Designing a minibinder against a glyoxalase-like protein

A tryptophan, with a second one a helical turn away, is the landmark of this site on a glyoxalase-like domain-containing protein from Actinomycetes. The binder is a helical miniprotein of 78 residues. All structures here are computed, and so is every verdict on whether binding rises, falls or holds.

Target sequence: MEVEVQVAFDCTDPQRLAEFWAEAIAGYAFPAPPDGYLSWESWADGEDIPEEDRNAMRVLLDQHGKRPTLYFQRVPETKATKNRLHLDVKISNGLSGEERKNRIEEEVARLMELGATVVERRTPPELWVVMADVEGNEFCVV

Starting binder: QLTPLKLSVIKLRYYLRDPMEKYGVDYFDEEGMDEFMRKFLDDEEMEEYMEAMDNEDAKTARKYFRILRKRLREEEEQ

This is the structural model for those sequences.
Amino acid sequence: MEVEVQVAFDCTDPQRLAEFWAEAIAGYAFPAPPDGYLSWESWADGEDIPEEDRNAMRVLLDQHGKRPTLYFQRVPETKATKNRLHLDVKISNGLSGEERKNRIEEEVARLMELGATVVERRTPPELWVVMADVEGNEFCVV
Amino acid sequence: QLTPLKLSVIKLRYYLRDPMEKYGVDYFDEEGMDEFMRKFLDDEEMEEYMEAMDNEDAKTARKYFRILRKRLREEEEQ
Repeated sequence: MEVEVQVAFDCTDPQRLAEFWAEAIAGYAFPAPPDGYLSWESWADGEDIPEEDRNAMRVLLDQHGKRPTLYFQRVPETKATKNRLHLDVKISNGLSGEERKNRIEEEVARLMELGATVVERRTPPELWVVMADVEGNEFCVV
Repeated sequence: QLTPLKLSVIKLRYYLRDPMEKYGVDYFDEEGMDEFMRKFLDDEEMEEYMEAMDNEDAKTARKYFRILRKRLREEEEQ
């Protein structure tokens, strides 16, 4: 039996961070609530969950069932230093030269509109861009 | 495979963290909710609950989540 791998973000605001990543990587989405509920909020109302506990965690699922589940769990600690693990968002496969550069810069601009920031651009031997998500987690656009 | 009903159980474990720990159940354990339910449900109730989870029967599962919380409240108040 193969061991499954998933990615967990420790974060301050699971809803906000999950919303960013749902828009940043195509094909990830919030799962539907159980049958009988129109929303996760109506589920939480029906289960009498206190408001302060409703943002304890979020999950994004790959809509094709192939890529790892993304978990977002609230922790009391804030980020203090650079992360020593990061995601590579690969959007330029099969492109080279000016086409590749244009695709990467287009994606960087889109991610900035979602609230990400540029940390560093690296050019040799080819362009890739280090960005930070809305909670400051570093990731690369390549 | 993570279904909507299974995700609701994960959310409940985060919410029920303190009482689960008080009763000696690790809320991080994937079997933790089943272990916790066994402390408050009899064998027949537990069988119905587990069947509901296997069949994605959210209505029946919700019935037992409410029974759990009621019996937990009753035991802690008395």

The tryptophans are the target's W40 and W43. The binder's first helix lies across them, running from the target's loop at P31 to P34 toward its M57 and Q73, while the binder's fourth helix reaches the target's Y37 and E47. Each candidate carries one or more swaps in the binder and is compared with the parent sequence, the best design up to that point.

1. Q: Sort R66P into one of three bins: stronger binder, weaker binder, or no change. A: A much weaker binder, by prediction. The binder's R66, in the fourth helix, only grazes the target's G46, yet with proline there the complex cannot be modelled with confidence. Proline lacks a backbone amide hydrogen and disrupts helices, so the likely cost is to the binder's shape. The parent sequence stays.

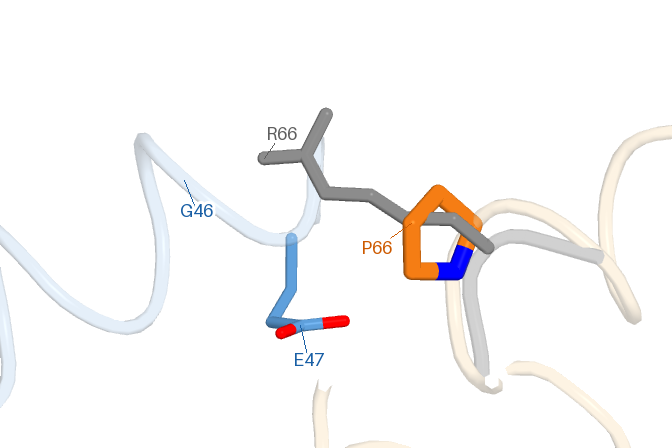
R66P laid onto the parent's pose near target G46 and E47, with the old side chain gray, the new one orange and target residues blue. These views use one predicted model apiece and draw its polar contacts as dashes; the text goes by what most predictions agree on, which may be fewer bonds.

2. Q: Rate L5F with L7R: helps, hurts, or neutral? A: The pair is predicted to hurt badly and is dropped. In the binder's first helix, L5 just brushes the target's P34, while L7 nestles among the target's P31, W40, M57 and V59. The candidate has no reliable binding pose. Putting a charged arginine into that nonpolar patch is a plausible cause, though the two swaps cannot be separated.

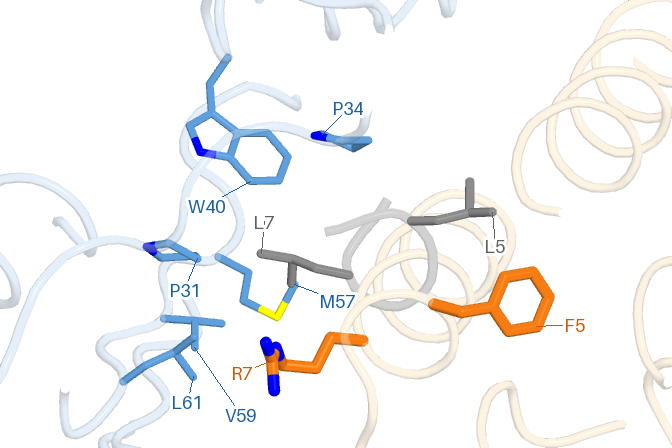
L7R and L5F with target P31, P34, W40, M57 and V59.

3. Q: If F65I and R69K were made, would binding to the target suffer? A: Yes, predicted binding would suffer greatly. Both positions lie in the binder's fourth helix, where F65 lightly touches the target's E47 and R69 forms a salt bridge with it. Lysine keeps the charge and isoleucine stays nonpolar, yet no dependable complex emerges. The contacts do not explain so large a loss, and the parent sequence stands.

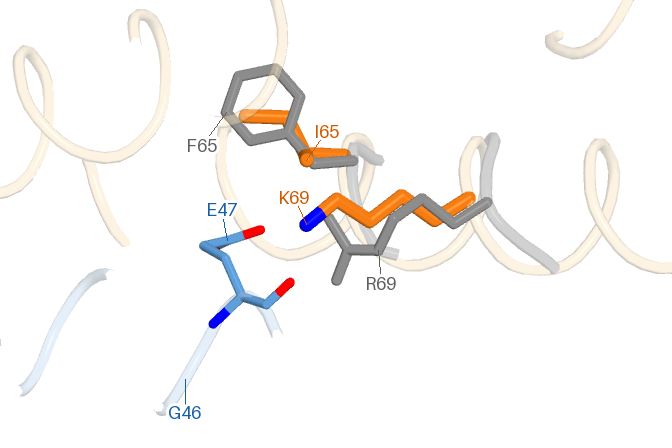
R69K and F65I laid onto the parent's pose beside target G46 and E47.

4. Q: Weaker or stronger: the binder with L7Y and I10T? A: Neither, as predicted binding is about the same. The binder's Y7 keeps leucine's contacts and adds a hydrogen bond to the backbone of the target's V59. Nearby in the first helix, I10 skims the target's M57 and Y71, whereas T10 rests against M57. The binder's P4 loses touch with the target's P33. Gains and losses may cancel, and neither swap is kept.

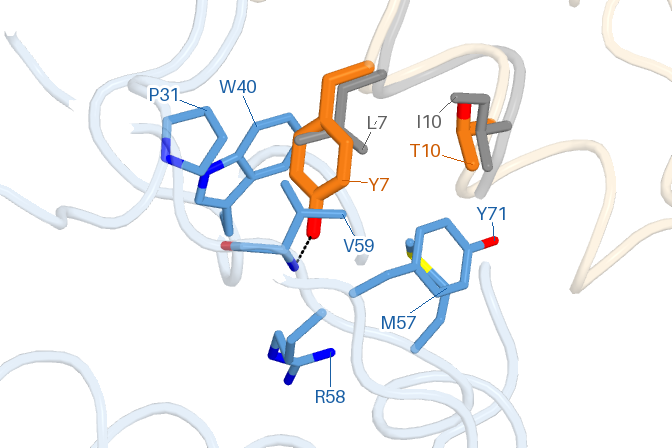
L7Y and I10T with target P31, W40, M57, V59 and Y71.

5. Q: Where does L12K with Y15P belong: stronger binder, weaker binder, or no change? A: It is predicted to be a far weaker binder. In the first helix, the binder's L12 leans on the target's W43, and its Y15 covers the target's I49, P50 and D53. After the swaps, the binder cannot be placed with confidence. Proline may distort the helix, and lysine may be a poor substitute for a nonpolar contact. The pair is discarded.

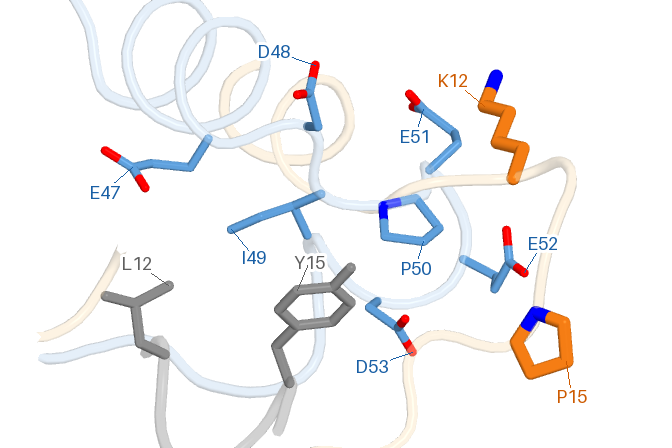
Y15P and L12K laid onto the parent's pose near target I49, P50 and D53.

6. Q: Does R73A help, hurt, or leave things neutral? A: It is neutral in the prediction. This position in the binder's fourth helix makes no lasting contact with the target as either arginine or alanine, which fits the outcome. Elsewhere, the binder's Y14 slips away from the target's A56 at no evident cost. The parent sequence is unchanged.

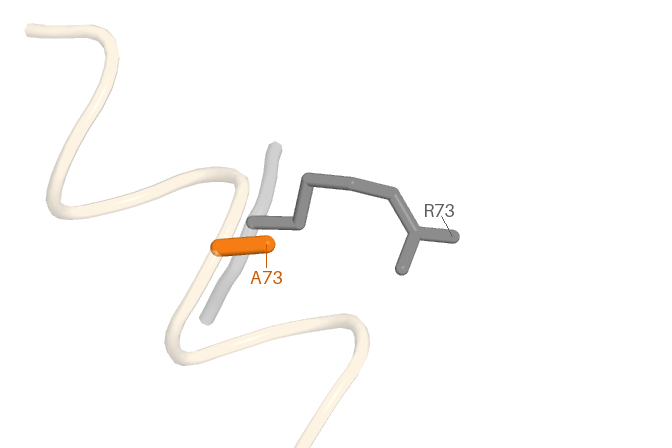
R73A, with no target residue near enough to be drawn.

7. Q: Would binding suffer if R66P and R69V were made together? A: Yes, it is expected to suffer severely. The binder's R66 lies at the edge of the target's G46, and valine at 69 cannot form the salt bridge with the target's E47. No trustworthy pose is found. Since R66P alone already causes a large predicted loss, this candidate says little about R69V. Neither is kept.

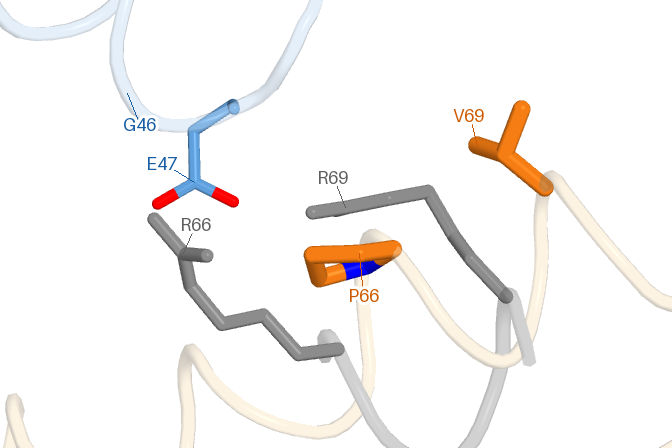
R69V and R66P beside target G46 and E47.

8. Q: Is the binder with S8A weaker or stronger? A: Stronger, as computed. Position 8 of the binder's first helix sits against the target's W40 and W43 both before and after the swap. Alanine removes a polar hydroxyl from beside these rings and favors a helix more than serine does, and either effect could explain the gain. The binder's R69 also picks up a hydrogen bond to the backbone of the target's E47. S8A joins the parent sequence.

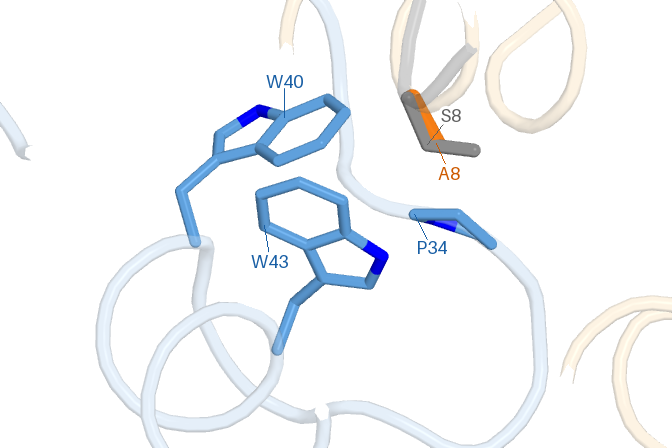
S8A with target P34, W40 and W43.

9. Q: Sort K11A: stronger binder, weaker binder, or no change? A: A weaker binder, the prediction says. The binder's K11, in the first helix, stretches along the target's W40, W43 and M57, although it lies close to the like-charged target residue R58. Alanine removes that charge but reaches only W43. What lysine contributes apparently outweighs any repulsion, so K11 stays.

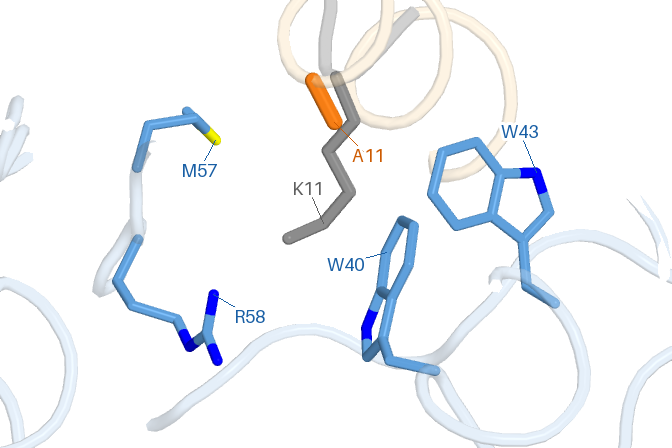
K11A with target W40, W43, M57 and R58.

10. Q: Rate L2N with P4F: helps, hurts, or neutral? A: It hurts predicted binding greatly. The binder's L2, in the opening loop, lightly meets the target's V59, L61 and Y71, and its P4, early in the first helix, fits against the target's A32, P33 and P34. The candidate finds no convincing pose. A polar asparagine may suit the first spot poorly, or a bulky ring may crowd the second. Both are dropped.

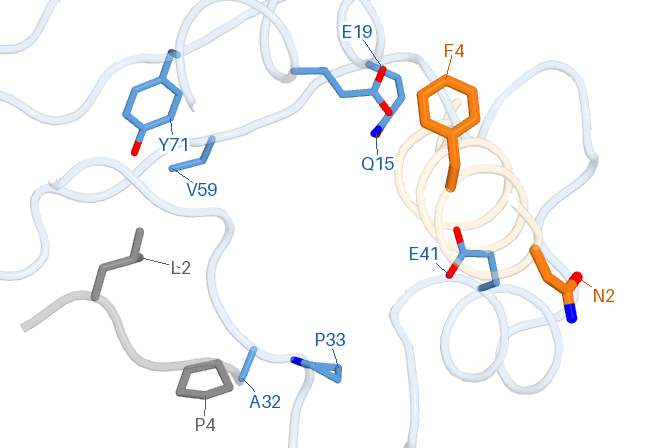
P4F and L2N laid onto the parent's pose near target A32, P33, V59 and Y71.

11. Q: If K11F were made, would binding suffer? A: Yes, modelled binding would suffer. Like lysine, the binder's F11 touches the target's W40, W43 and M57, and it brings no positive charge near the target's R58. The contacts therefore do not account for the loss. Lysine's flexibility, or the attraction between a cation and aromatic rings, may matter here. K11 is retained.

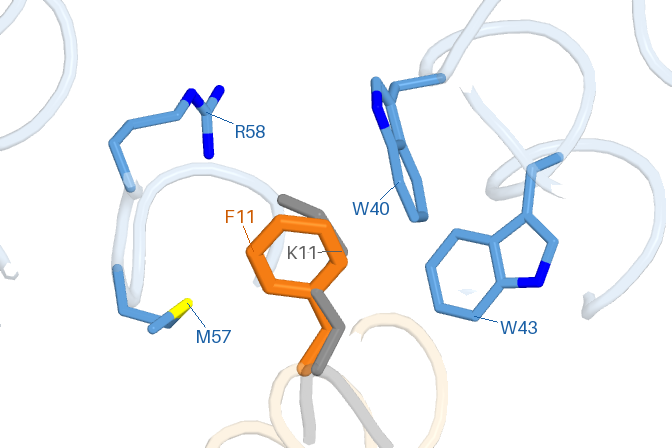
K11F with target W40, W43, M57 and R58.

12. Q: Weaker or stronger: the binder with K11I and F65K? A: Much weaker, by prediction. The binder gives up its lysine beside the target's tryptophans, along with the phenylalanine that in this parent rests on the target's E47, and the modelled pose becomes unreliable. The loss agrees with the earlier swaps at 11, but F65K may share the blame. The parent sequence stays.

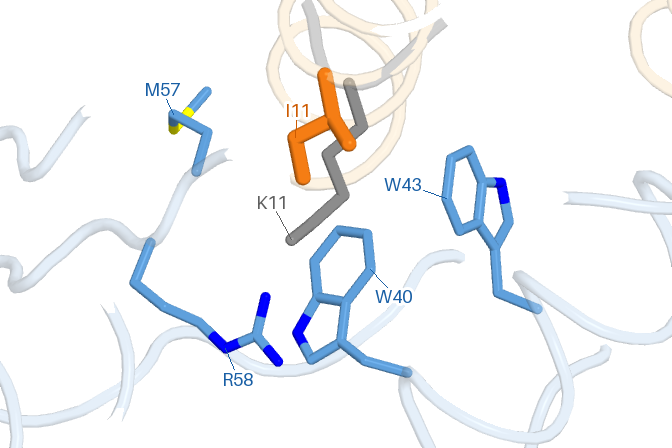
K11I with target W40, W43, M57 and R58.

13. Q: Which bin takes L5I with R69E: stronger binder, weaker binder, or no change? A: A far weaker binder is predicted. The binder's L5 has only a glancing contact with the target's P34, but its R69 holds the target's E47 through a salt bridge and a backbone hydrogen bond. No credible complex is found for the candidate. Glutamate facing glutamate should repel, making R69E the likelier cause, though it is not tested alone. Neither swap is kept.

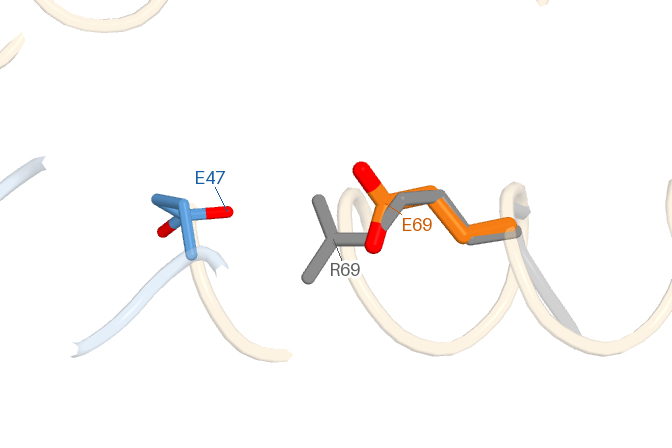
R69E laid onto the parent's pose beside target E47.

14. Q: Rate A8L with I10V: helps, hurts, or neutral? A: The pair hurts heavily in the prediction and is set aside. The binder's A8 sits against the target's W40 and W43, while its I10 just reaches the target's M57 and Y71. With both swapped, the binder's placement is uncertain. Serine and alanine both fit at 8, so leucine may simply be too large, although a part for I10V cannot be excluded.

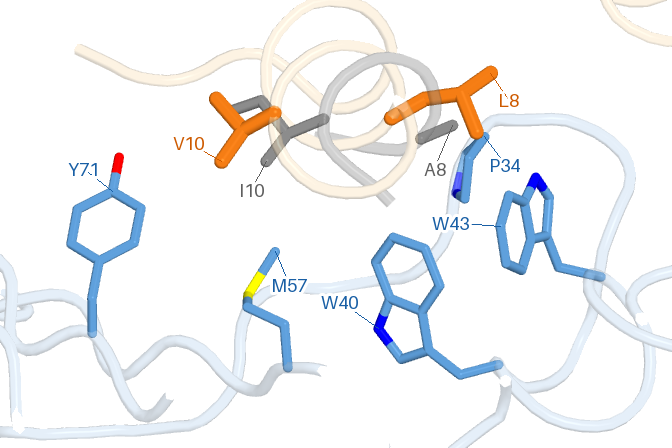
A8L and I10V with target W40, W43, M57 and Y71.

15. Q: If R69H were made, would binding suffer? A: No, it is predicted to hold steady. The binder's H69 gives up arginine's salt bridge and close packing with the target's E47 but still forms a hydrogen bond to that residue. This suggests that the salt bridge is dispensable when another polar link is available. With nothing gained, the parent sequence keeps R69.

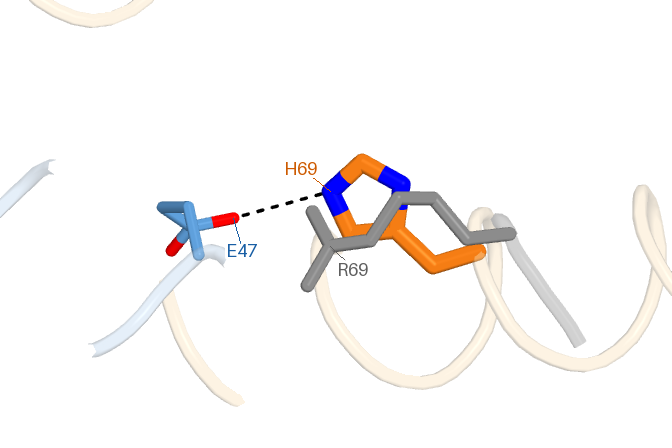
R69H beside target E47.

16. Q: Weaker or stronger: the binder with Y15A and F28R? A: Stronger, according to the prediction. The binder's A15 keeps tyrosine's contact with the target's I49 but lets go of P50 and D53. In a binder loop, F28 grazes the target's Q73, whereas R28 has no settled partner. Meanwhile, the binder's Y14 gains a hydrogen bond to the target's Y71, and its R17 forms a salt bridge with the target's D53. Removing the tyrosine ring may allow these new links, but neither swap can claim the gain alone. Both enter the parent sequence.

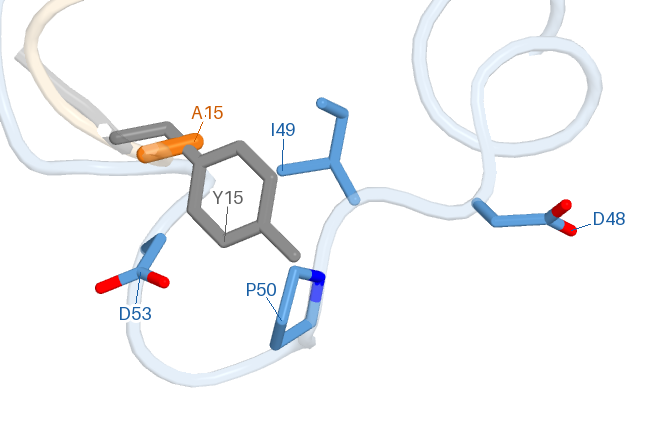
Y15A with target I49, P50 and D53.

17. Q: Sort K11M: stronger binder, weaker binder, or no change? A: A much weaker binder, as modelled. The binder's M11 still lies along the target's W40, W43 and M57. Elsewhere, the binder's P4 leaves the target's A32 and P33, and its Y14 leaves the target's A56. The binder's F65 gains contact with the target's E47, but its R17 comes close to the like-charged target residue R74. Methionine is long and flexible too, so lysine's charged tip may be what keeps the helix seated. K11 stays.

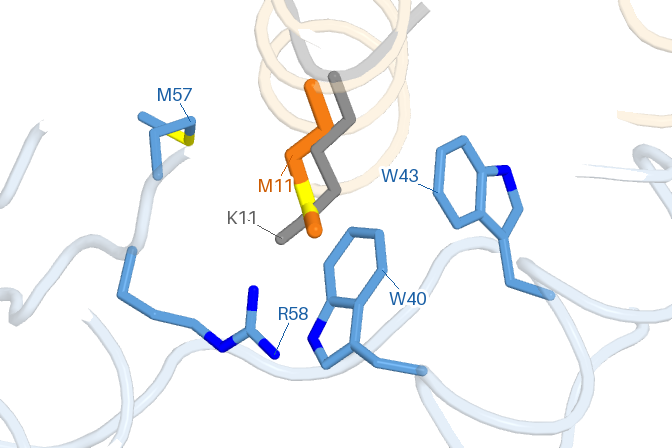
K11M with target W40, W43, M57 and R58.

18. Q: Rate L7V with R62F: helps, hurts, or neutral? A: The pair helps predicted binding. The binder's V7 keeps the target's P31, W40 and V59 but no longer reaches M57. In the fourth helix, R62 touches and hydrogen bonds to the target's Y37, whereas F62 trades that bond for broader contact with the target's P34, Y37, W43 and E47. The binder's Q1 now meets the target's L61 and hydrogen bonds to the backbone of D62. The binder's I10 settles on the target's Y71, while its R69 loses packing against E47. The ring's wider coverage is a plausible source of the gain, though the swaps are not separated. Both are carried forward.

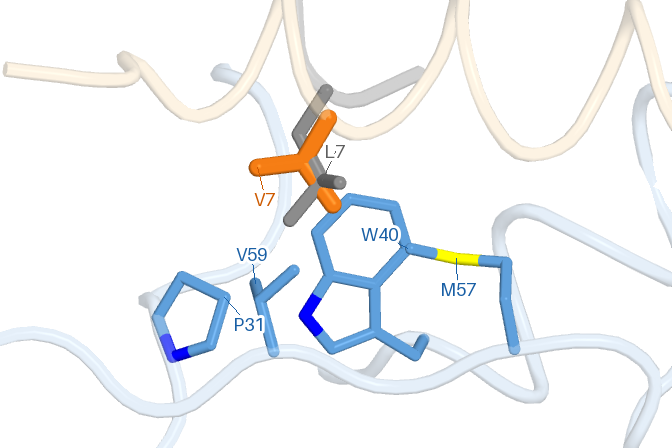
L7V with target P31, W40, M57 and V59.

The best design overall is this last candidate, combining L7V, S8A, Y15A, F28R and R62F. It is predicted to bind far better than the starting binder, and its interface is modelled with confidence.

Final binder: QLTPLKVAVIKLRYALRDPMEKYGVDYRDEEGMDEFMRKFLDDEEMEEYMEAMDNEDAKTAFKYFRILRKRLREEEEQ

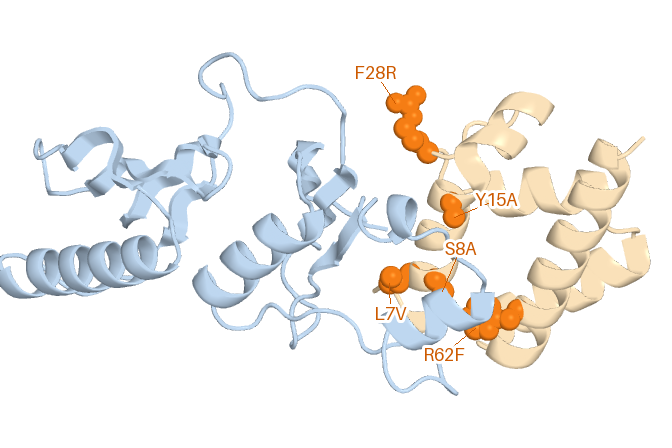
The whole final complex, with the target pale blue, the binder pale orange and the side chains that differ from the start as orange spheres.

The predictions favor an intact first helix laid across the target's W40 and W43, with a small alanine at binder position 8 and lysine at 11, where every replacement tried does worse. Around this core, the binder's P4 meets the target's proline-rich loop, an uncharged residue at 7 fills the patch by the target's P31 and V59, and the binder's I10 and L12 add nonpolar contact. Farther along, the favored design has Y14 hydrogen bonding to the target's Y71 and Q73, alanine at 15, and R17 paired with the target's D53.

On the fourth helix, the favored design places phenylalanine at 62 against the target's Y37 and W43, with R66 and R69 facing the target's E47, and histidine is also tolerated at 69. The predictions argue against proline in the middle of these helices and against removing K11 merely because it lies near the target's R58. Less firmly, since the evidence comes from paired swaps, they disfavor a charge at 7, bulk at 8 and an acidic residue at 69.